Target, an SGNH hydrolase-type esterase domain-containing protein from Pseudomonas: MKKFLLFILALASTTAFADVQHTRCIIAGDSIQTYVYAKGRAGDASKLTASLIPTMTNVSIANMSGGGQRMASGGTPGWGLVENLQALWYVTGSKQPDCMIITLGTNDWGSPEIGLKEYADSYKKVIDYSKDKGVTVVCVLPTWNKEEKVLKPHADGEWTIQQFRDEASKVCGDEGLKIFDPTKIGLKPSDFPDGLHMGAHGHQIFAKAFVKQMQEWKIFPSKA

Starting minibinder: KKIKTEDGEEMTEEEIEEEIEEIKEEAEEAEEEIEELLPKVSPKEVEEAEKLLKFVERLVKKAKSLSRLKWLLRILKFMVKNLRAAAKK

Predicted structure:
Amino acid sequence: MKKFLLFILALASTTAFADVQHTRCIIAGDSIQTYVYAKGRAGDASKLTASLIPTMTNVSIANMSGGGQRMASGGTPGWGLVENLQALWYVTGSKQPDCMIITLGTNDWGSPEIGLKEYADSYKKVIDYSKDKGVTVVCVLPTWNKEEKVLKPHADGEWTIQQFRDEASKVCGDEGLKIFDPTKIGLKPSDFPDGLHMGAHGHQIFAKAFVKQMQEWKIFPSKA
Amino acid sequence: KKIKTEDGEEMTEEEIEEEIEEIKEEAEEAEEEIEELLPKVSPKEVEEAEKLLKFVERLVKKAKSLSRLKWLLRILKFMVKNLRAAAKK
């Protein structure tokens, strides 16, 4: 009798926990989201921001980031999220994701054929498509490893990465979207050992700060 | 002789060619499984999968980087996963 009652209470606890809706998000980024810098090679992928988020939350991540990915479309080897939008919907099966996390602009900044207008126009097209699908969009501003990159154009380009960051902030702000700024979360130059990509420690700082902010915005569930 | 990939990895040309060949093999396996699964899913799901497959095939022909090929393979693997789930219904 008492043994049976305790078993029933344990099942009630597990069924209550099983009723929690699972949050599913896409990360659409570049090599900064696919690569854990480890002495010039890709390190342990379990230490990526996208890998860490599910260990800290009840959120699953489809990491649709790729090295060289831009917001805007372009020639080879460049490739833009705006031209690949149809693939993102299919990634989560018969349902669209609950959210899409956009973290692109570094390779637009690095591409001389891409200007601020084309970046902004492409960003807006991605936002419009996602909103039409009922997907919550979160904008992550391009990050940077050194103050020099903020102050100077890319060697082949006209604009600074700060100008791309400002443009992303404007496009997203005009759409009423949440904006996460990775330059304000305590990343250090040493977290970018090659000057561009984060090591494991940088990914941990990023994931922790990002999860906290997404929970405060109530886009990620609060810790149970 | 190592070169730096778009993902920032240092790889020899031989290592890159080996990984490209591995990606091609995995893509062929994924495409074969997709073809086997299509008769088992709804006409709407077939239409969506065929459109996405044509899209992926166009991009594979234009892809000049290991990183873009890895991204395209990831799409194919998600298609297999989604079609497997759909075929069970």
């Amino acid at each position: 009798m008492k043994k049976f009652l305790l078993f029933i209470l344990a099942l009630a606890s597990t069924t209550a926990f099983a009723d929690v809706q699972h949050t599913r998000c896409i990360i659409a980024g570049d090599s900064i989201q696919t690569y854990v810098y480890a002495k010039g090679r890709a390190g342990d992928a379990s230490k990526l921001t996208a890998s860490l988020i599910p260990t800290m939350t009840n959120v699953s991540i489809a990491n649709m980031s790729g090295g060289g990915q831009r917001m805007a479309s372009g020639g080879t080897p460049g490739w833009g999220l705006v031209e690949n939008l149809q693939a993102l919907w299919y990634v989560t099966g018969s349902k669209q994701p609950d959210c899409m996390i956009i973290t692109l602009g570094t390779n637009d900044w690095g591409s001389p054929e891409i200007g601020l207008k084309e970046y902004a126009d492409s960003y807006k097209k991605v936002i419009d498509y996602s909103k039409d699908k009922g997907v919550t969009v979160v904008c992550v501003l391009p990050t940077w490893n050194k103050e020099e990159k903020v102050l100077k154009p890319h060697a082949d380009g006209e604009w600074t990465i700060q100008q791309f960051r400002d443009e992303a902030s404007k496009v997203c702000g005009d759409e009423g979207l949440k904006i996460f700024d990775p330059t304000k979360i305590g990343l250090k130059p040493s977290d970018f050992p090659d000057g561009l990509h984060m090591g494991a420690h940088g990914h941990q700082i990023f994931a922790k700060a990002f999860v906290k902010q997404m929970q405060e915005w109530k886009i990620f569930p609060s810790k149970a | 002789k190592k070169i730096k990939t778009e993902d920032g990895e240092e790889m020899t040309e031989e290592e890159i060619e080996e990984e490209i060949e591995e990606i091609k093999e995995e893509a062929e396996e994924a495409e074969e499984e997709i073809e086997e699964l299509l008769p088992k899913v709804s006409p709407k799901e077939v239409e969506e999968a065929e459109k996405l497959l044509k899209f992926v095939e166009r991009l594979v022909k234009k892809a000049k980087s290991l990183s873009r090929l890895k991204w395209l393979l990831r799409i194919l693997k998600f298609m297999v996963k989604n079609l497997r789930a759909a075929a069970k219904k």

All structures and changes in binding here are predictions, not measurements.

## Mutant 1

Problem: What do F55->Y, K64->L, S67->H and N82->E do to the starting binder, our first reference?

Solution: Computed binding goes down sharply, and no reliable pose emerges. In the reference, F55 rests on target N84 and A87, while S67 and N82 hydrogen-bond to the target's backbone. K64 has no steady partner. No single swap can be blamed.

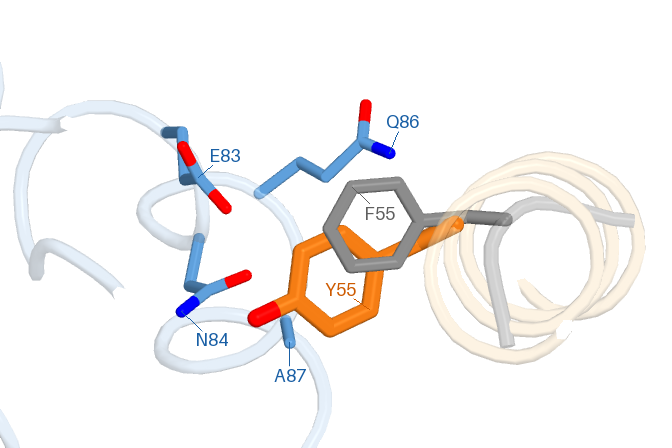
F55->Y laid onto the reference pose near target N84 and A87, with the old side chain gray, the new one orange and target residues blue. Throughout, dashed lines are the polar contacts of just the one model drawn; some don't hold up in repeat predictions, and the text doesn't count them.

## Mutant 2

Problem: How does the binder's second strand take G8->W?

Solution: The swap is predicted to be very harmful, leaving the pose uncertain. G8 hydrogen-bonds through its backbone to target Y35, and such a close approach probably leaves no room for an indole ring.

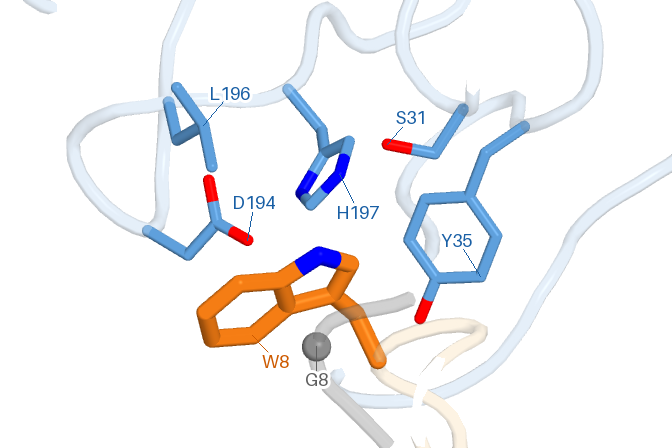
G8->W near target Y35, D194 and H197.

## Mutant 3

Problem: What about G8->Y and E9->W in that strand, with R68->F and M79->D in helix 3?

Solution: This mutant comes out far behind in the prediction and cannot be placed reliably. It again puts a ring at position 8, but also replaces side chains resting on target Y35 and A42 (E9), W79 (R68) and Y90 (M79), so the cause stays open.

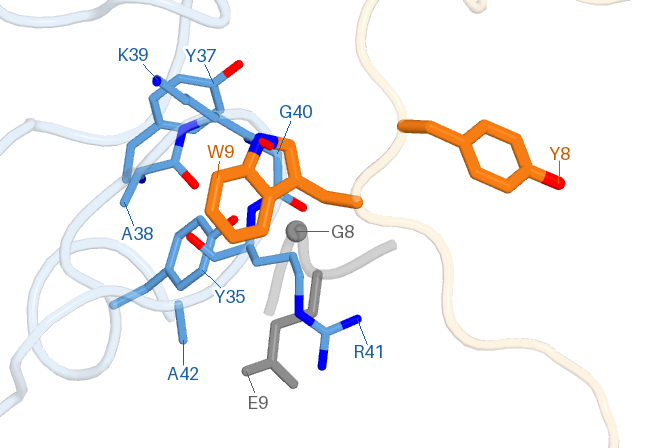
E9->W and G8->Y laid onto the reference pose near target Y35 and A42.

## Mutant 4

Problem: What follows from K4->I and E10->S in the strands, plus S67->K in helix 3?

Solution: These swaps are expected to hurt badly, and no dependable pose is found. Isoleucine cannot keep K4's salt bridge to target D194. E10 pairs backbones with target G40, and the small S67 hydrogen-bonds to target G67, where lysine may be too long.

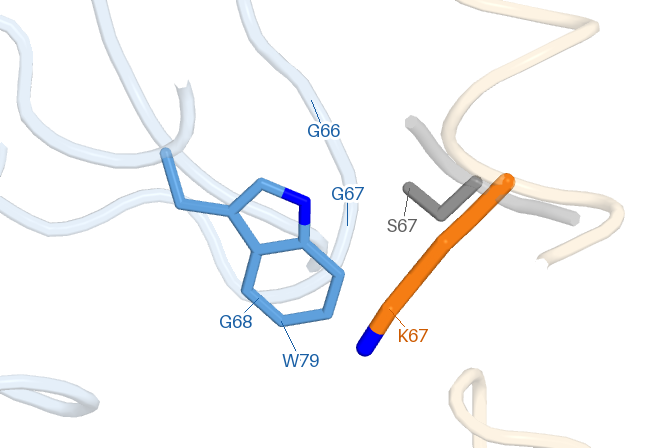
S67->K near target G66, G67 and W79.

## Mutant 5

Problem: How does K4->N fare alongside A49->Y and F55->L in helix 2?

Solution: Computed binding goes down. Y49 gains packing against target Y90, but N4 loses the salt bridge to target D194, and L55 only grazes the helix that F55 covered. The binder's strand also trades its backbone bond with target G40 for one with A42.

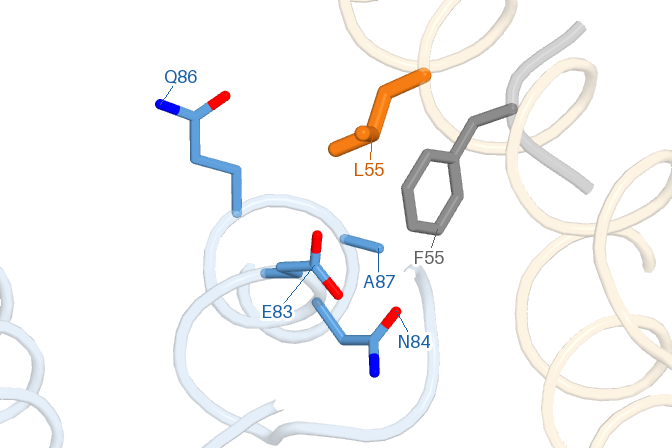
F55->L near target E83, N84 and A87.

## Mutant 6

Problem: What happens with E6->P, E9->L, E15->N and S65->F?

Solution: The set is predicted to be strongly harmful, with no trustworthy pose. Neutral asparagine cannot keep E15's salt bridge to target R41, and proline may distort the loop lying on target G67. Their effects cannot be separated from the other swaps.

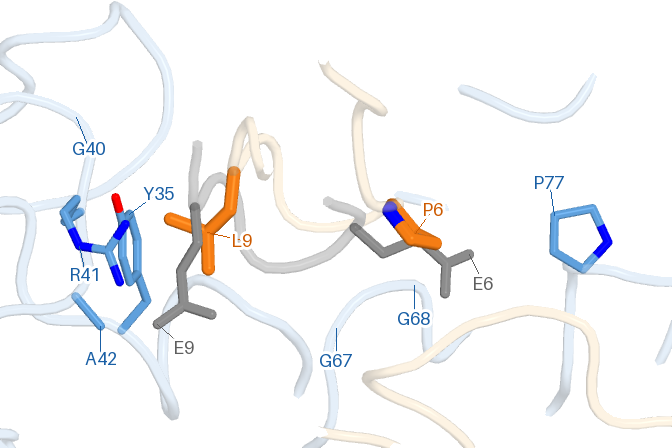
E9->L and E6->P laid onto the reference pose near target Y35, A42 and G67.

## Mutant 7

Problem: Where does the loop swap D7->Y lead, with I75->V, F78->Y and N82->Q in helix 3?

Solution: The mutant comes out behind in the prediction. Y7 spreads over target S31, Y35 and G67, and Q82 reaches the backbone of target V91 and G93. However, V75 only brushes target M64, and the binder's bonds to target G40 and R41 disappear. More contact locally need not mean a better fit overall.

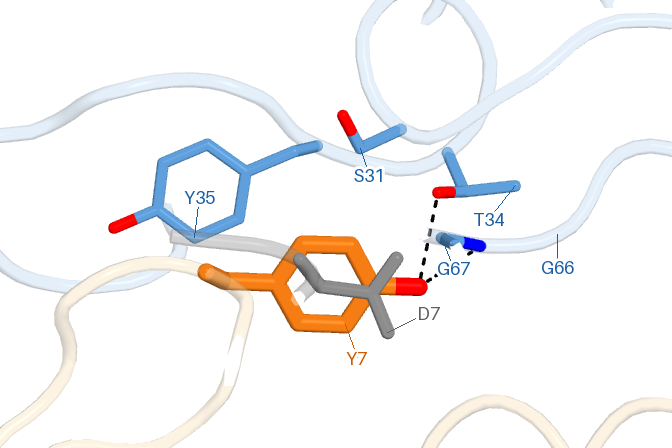
D7->Y near target S31, T34, Y35 and G67.

## Mutant 8

Problem: What if I75->V and N82->Q come with R68->H, all in helix 3?

Solution: Computed binding goes up, making this the new reference. H68 keeps arginine's packing on target W79 and adds a hydrogen bond to N84, plausibly because imidazole is both flat and polar. As the pose shifts, V75 moves from target M64 to A87, and Q82 lies on target Y90 and G93. The swaps share the credit.

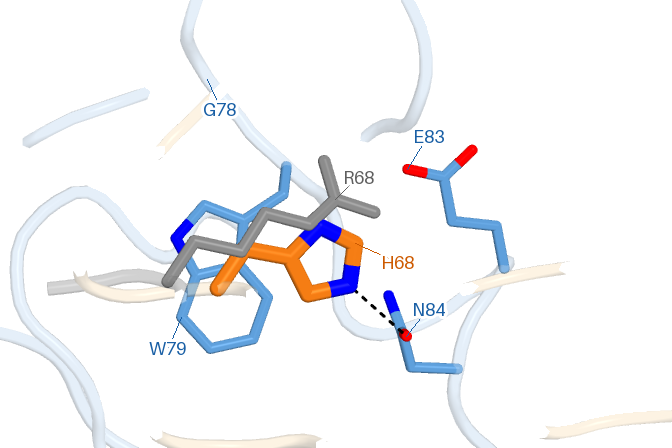
R68->H near target W79 and N84.

## Mutant 9

Problem: What does H68->D do at that same position?

Solution: It is expected to hurt greatly, and the pose becomes unreliable. Aspartate offers little surface to target W79 and brings negative charge near target E83, either of which may explain why it cannot replace histidine.

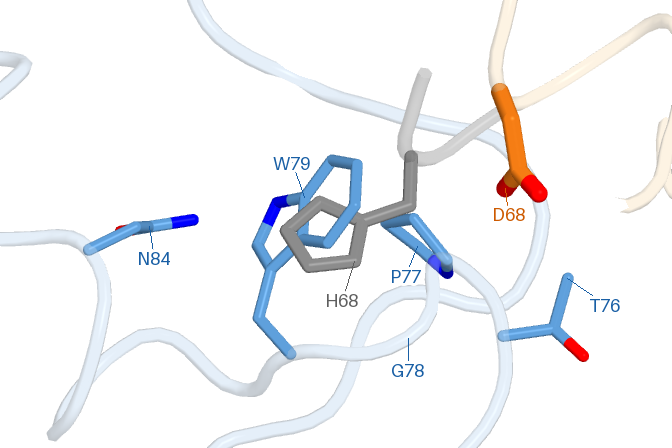
H68->D near target W79 and N84.

## Mutant 10

Problem: How does helix 2 respond to V56->A, L59->F and K62->E?

Solution: Computed binding goes down steeply. The pose shifts, F59 meets target G78 where L59 met N84, and H68 loses target N84 too. A56 gives up a faint contact with target A87, while E62 skims target P77. Losing the hold on N84 is a plausible cause.

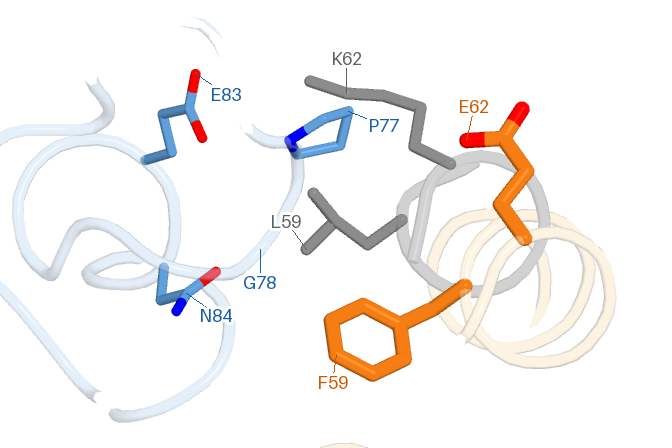
L59->F and K62->E near target P77, G78, E83 and N84.

## Mutant 11

Problem: What comes of L52->S in helix 2?

Solution: It is predicted to be helpful and joins the reference. Leucine lay against target A87 and Y90, whereas serine hydrogen-bonds to Y90's backbone. Binder E45 gains hydrogen bonds to target Y90 and S94, suggesting that the smaller side chain lets the helix settle closer.

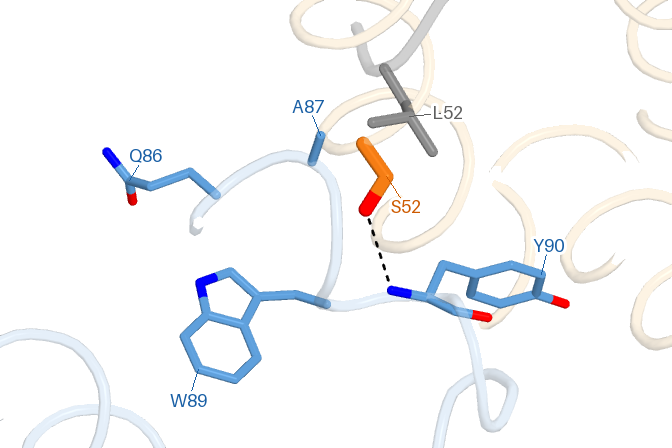
L52->S near target A87 and Y90.

## Mutant 12

Problem: And E48->I, one helical turn away?

Solution: This swap is expected to hurt. Isoleucine keeps glutamate's contact with target Y90 but misses S94, and added packing by binder F55 and W71 does not compensate. This edge seems to suit a longer, polar side chain.

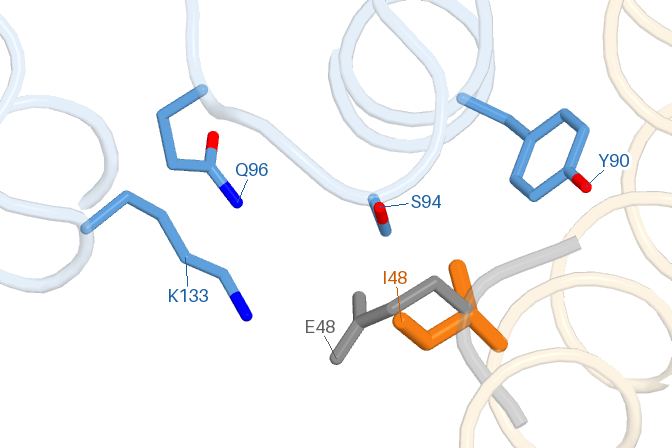
E48->I near target Y90 and S94.

## Mutant 13

Problem: What is the effect of E6->A and I23->T, with R74->K and F78->Y in helix 3?

Solution: The mutant comes out ahead in the prediction and becomes the reference. A6 still touches target G67, and position 23 remains without a steady partner. K74 keeps the hydrogen bonds to the backbone of target N63 and S65, and Y78 still covers target A62, M64 and V91. These unchanged contacts do not explain the gain.

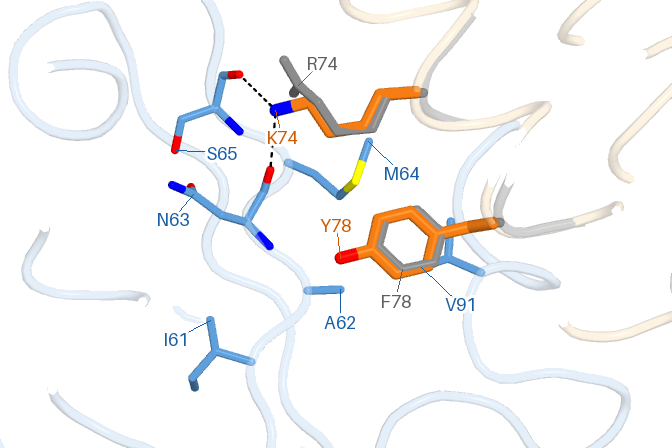
F78->Y and R74->K near target A62, N63, M64, S65 and V91.

## Mutant 14

Problem: How do E10->D, K44->Y, H68->V and Q82->S play out?

Solution: They are predicted to be very harmful. V68 touches target W79 but cannot hydrogen-bond to N84. The short S82 still bonds to the target's backbone yet loses packing on Y90, V91 and T92. These losses probably matter more than positions 10 and 44, whose contacts were already faint.

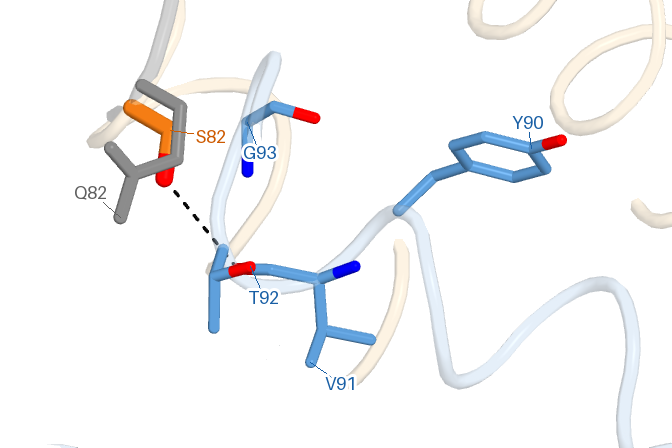
Q82->S near target Y90, V91, T92 and G93.

## Mutant 15

Problem: What results from the loop swap S65->R, with S67->A, Q82->R and L83->I in helix 3?

Solution: Computed binding goes down. R65 gains packing on target P77 and W79, but A67 and R82 lose hydrogen bonds to the backbone of target G67 and V91, respectively. I83 hardly reaches target Y90, and binder E45 lets go of target Y90 and S94. The lost hydrogen bonds may outweigh the new packing.

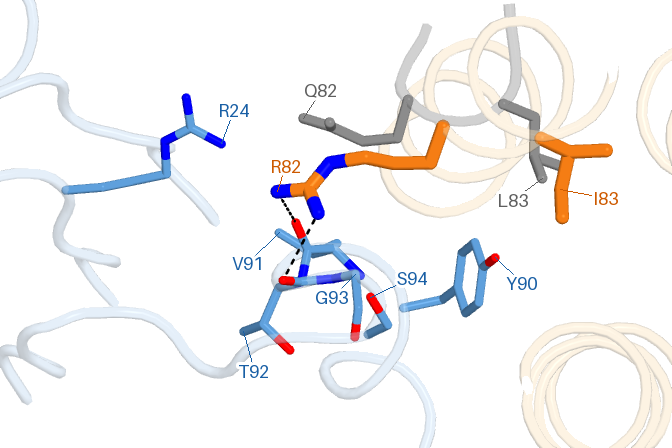
Q82->R and L83->I near target Y90, V91 and G93.

## What the predictions favor

Mutant 13 is the best design, far ahead of the start in predicted binding. It carries E6->A, I23->T, L52->S, R68->H, R74->K, I75->V, F78->Y and N82->Q.

Final sequence: KKIKTADGEEMTEEEIEEEIEETKEEAEEAEEEIEELLPKVSPKEVEEAEKSLKFVERLVKKAKSLSHLKWLLKVLKYMVKQLRAAAKK

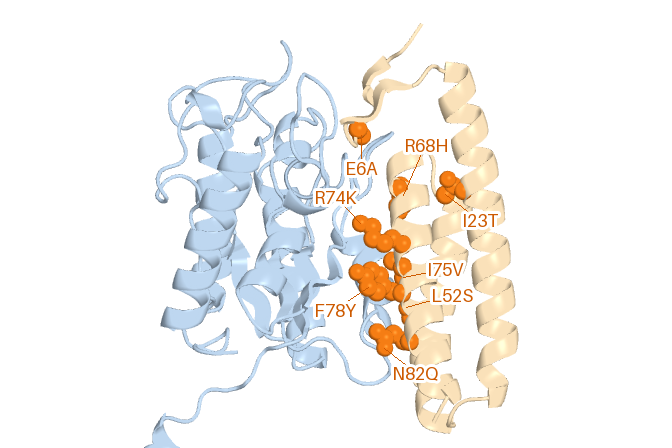
The final complex, with the target pale blue, the binder pale orange and changed side chains as orange spheres.

The predictions favor a nonpolar core on helix 3, with binder W71, V75 and Y78 around target M64, although W71 itself is untested. Polar side chains flank it: S67, K74 and Q82 hydrogen-bond to the target's backbone, while H68 lies on target W79 and bonds to N84.

On helix 2, they favor F55 and L59 against the target helix bearing N84 and A87, a small serine at 52, and glutamates at 45 and 48 beside target Y90 and S94. Binder D7 and G8 hold the target's T34, G67 and A42.

The clearest things to avoid, each tested alone, are a bulky ring at binder position 8, aspartate at 68 and isoleucine at 48. Replacing S67 or Q82 also looks risky, though that evidence comes only from combined swaps.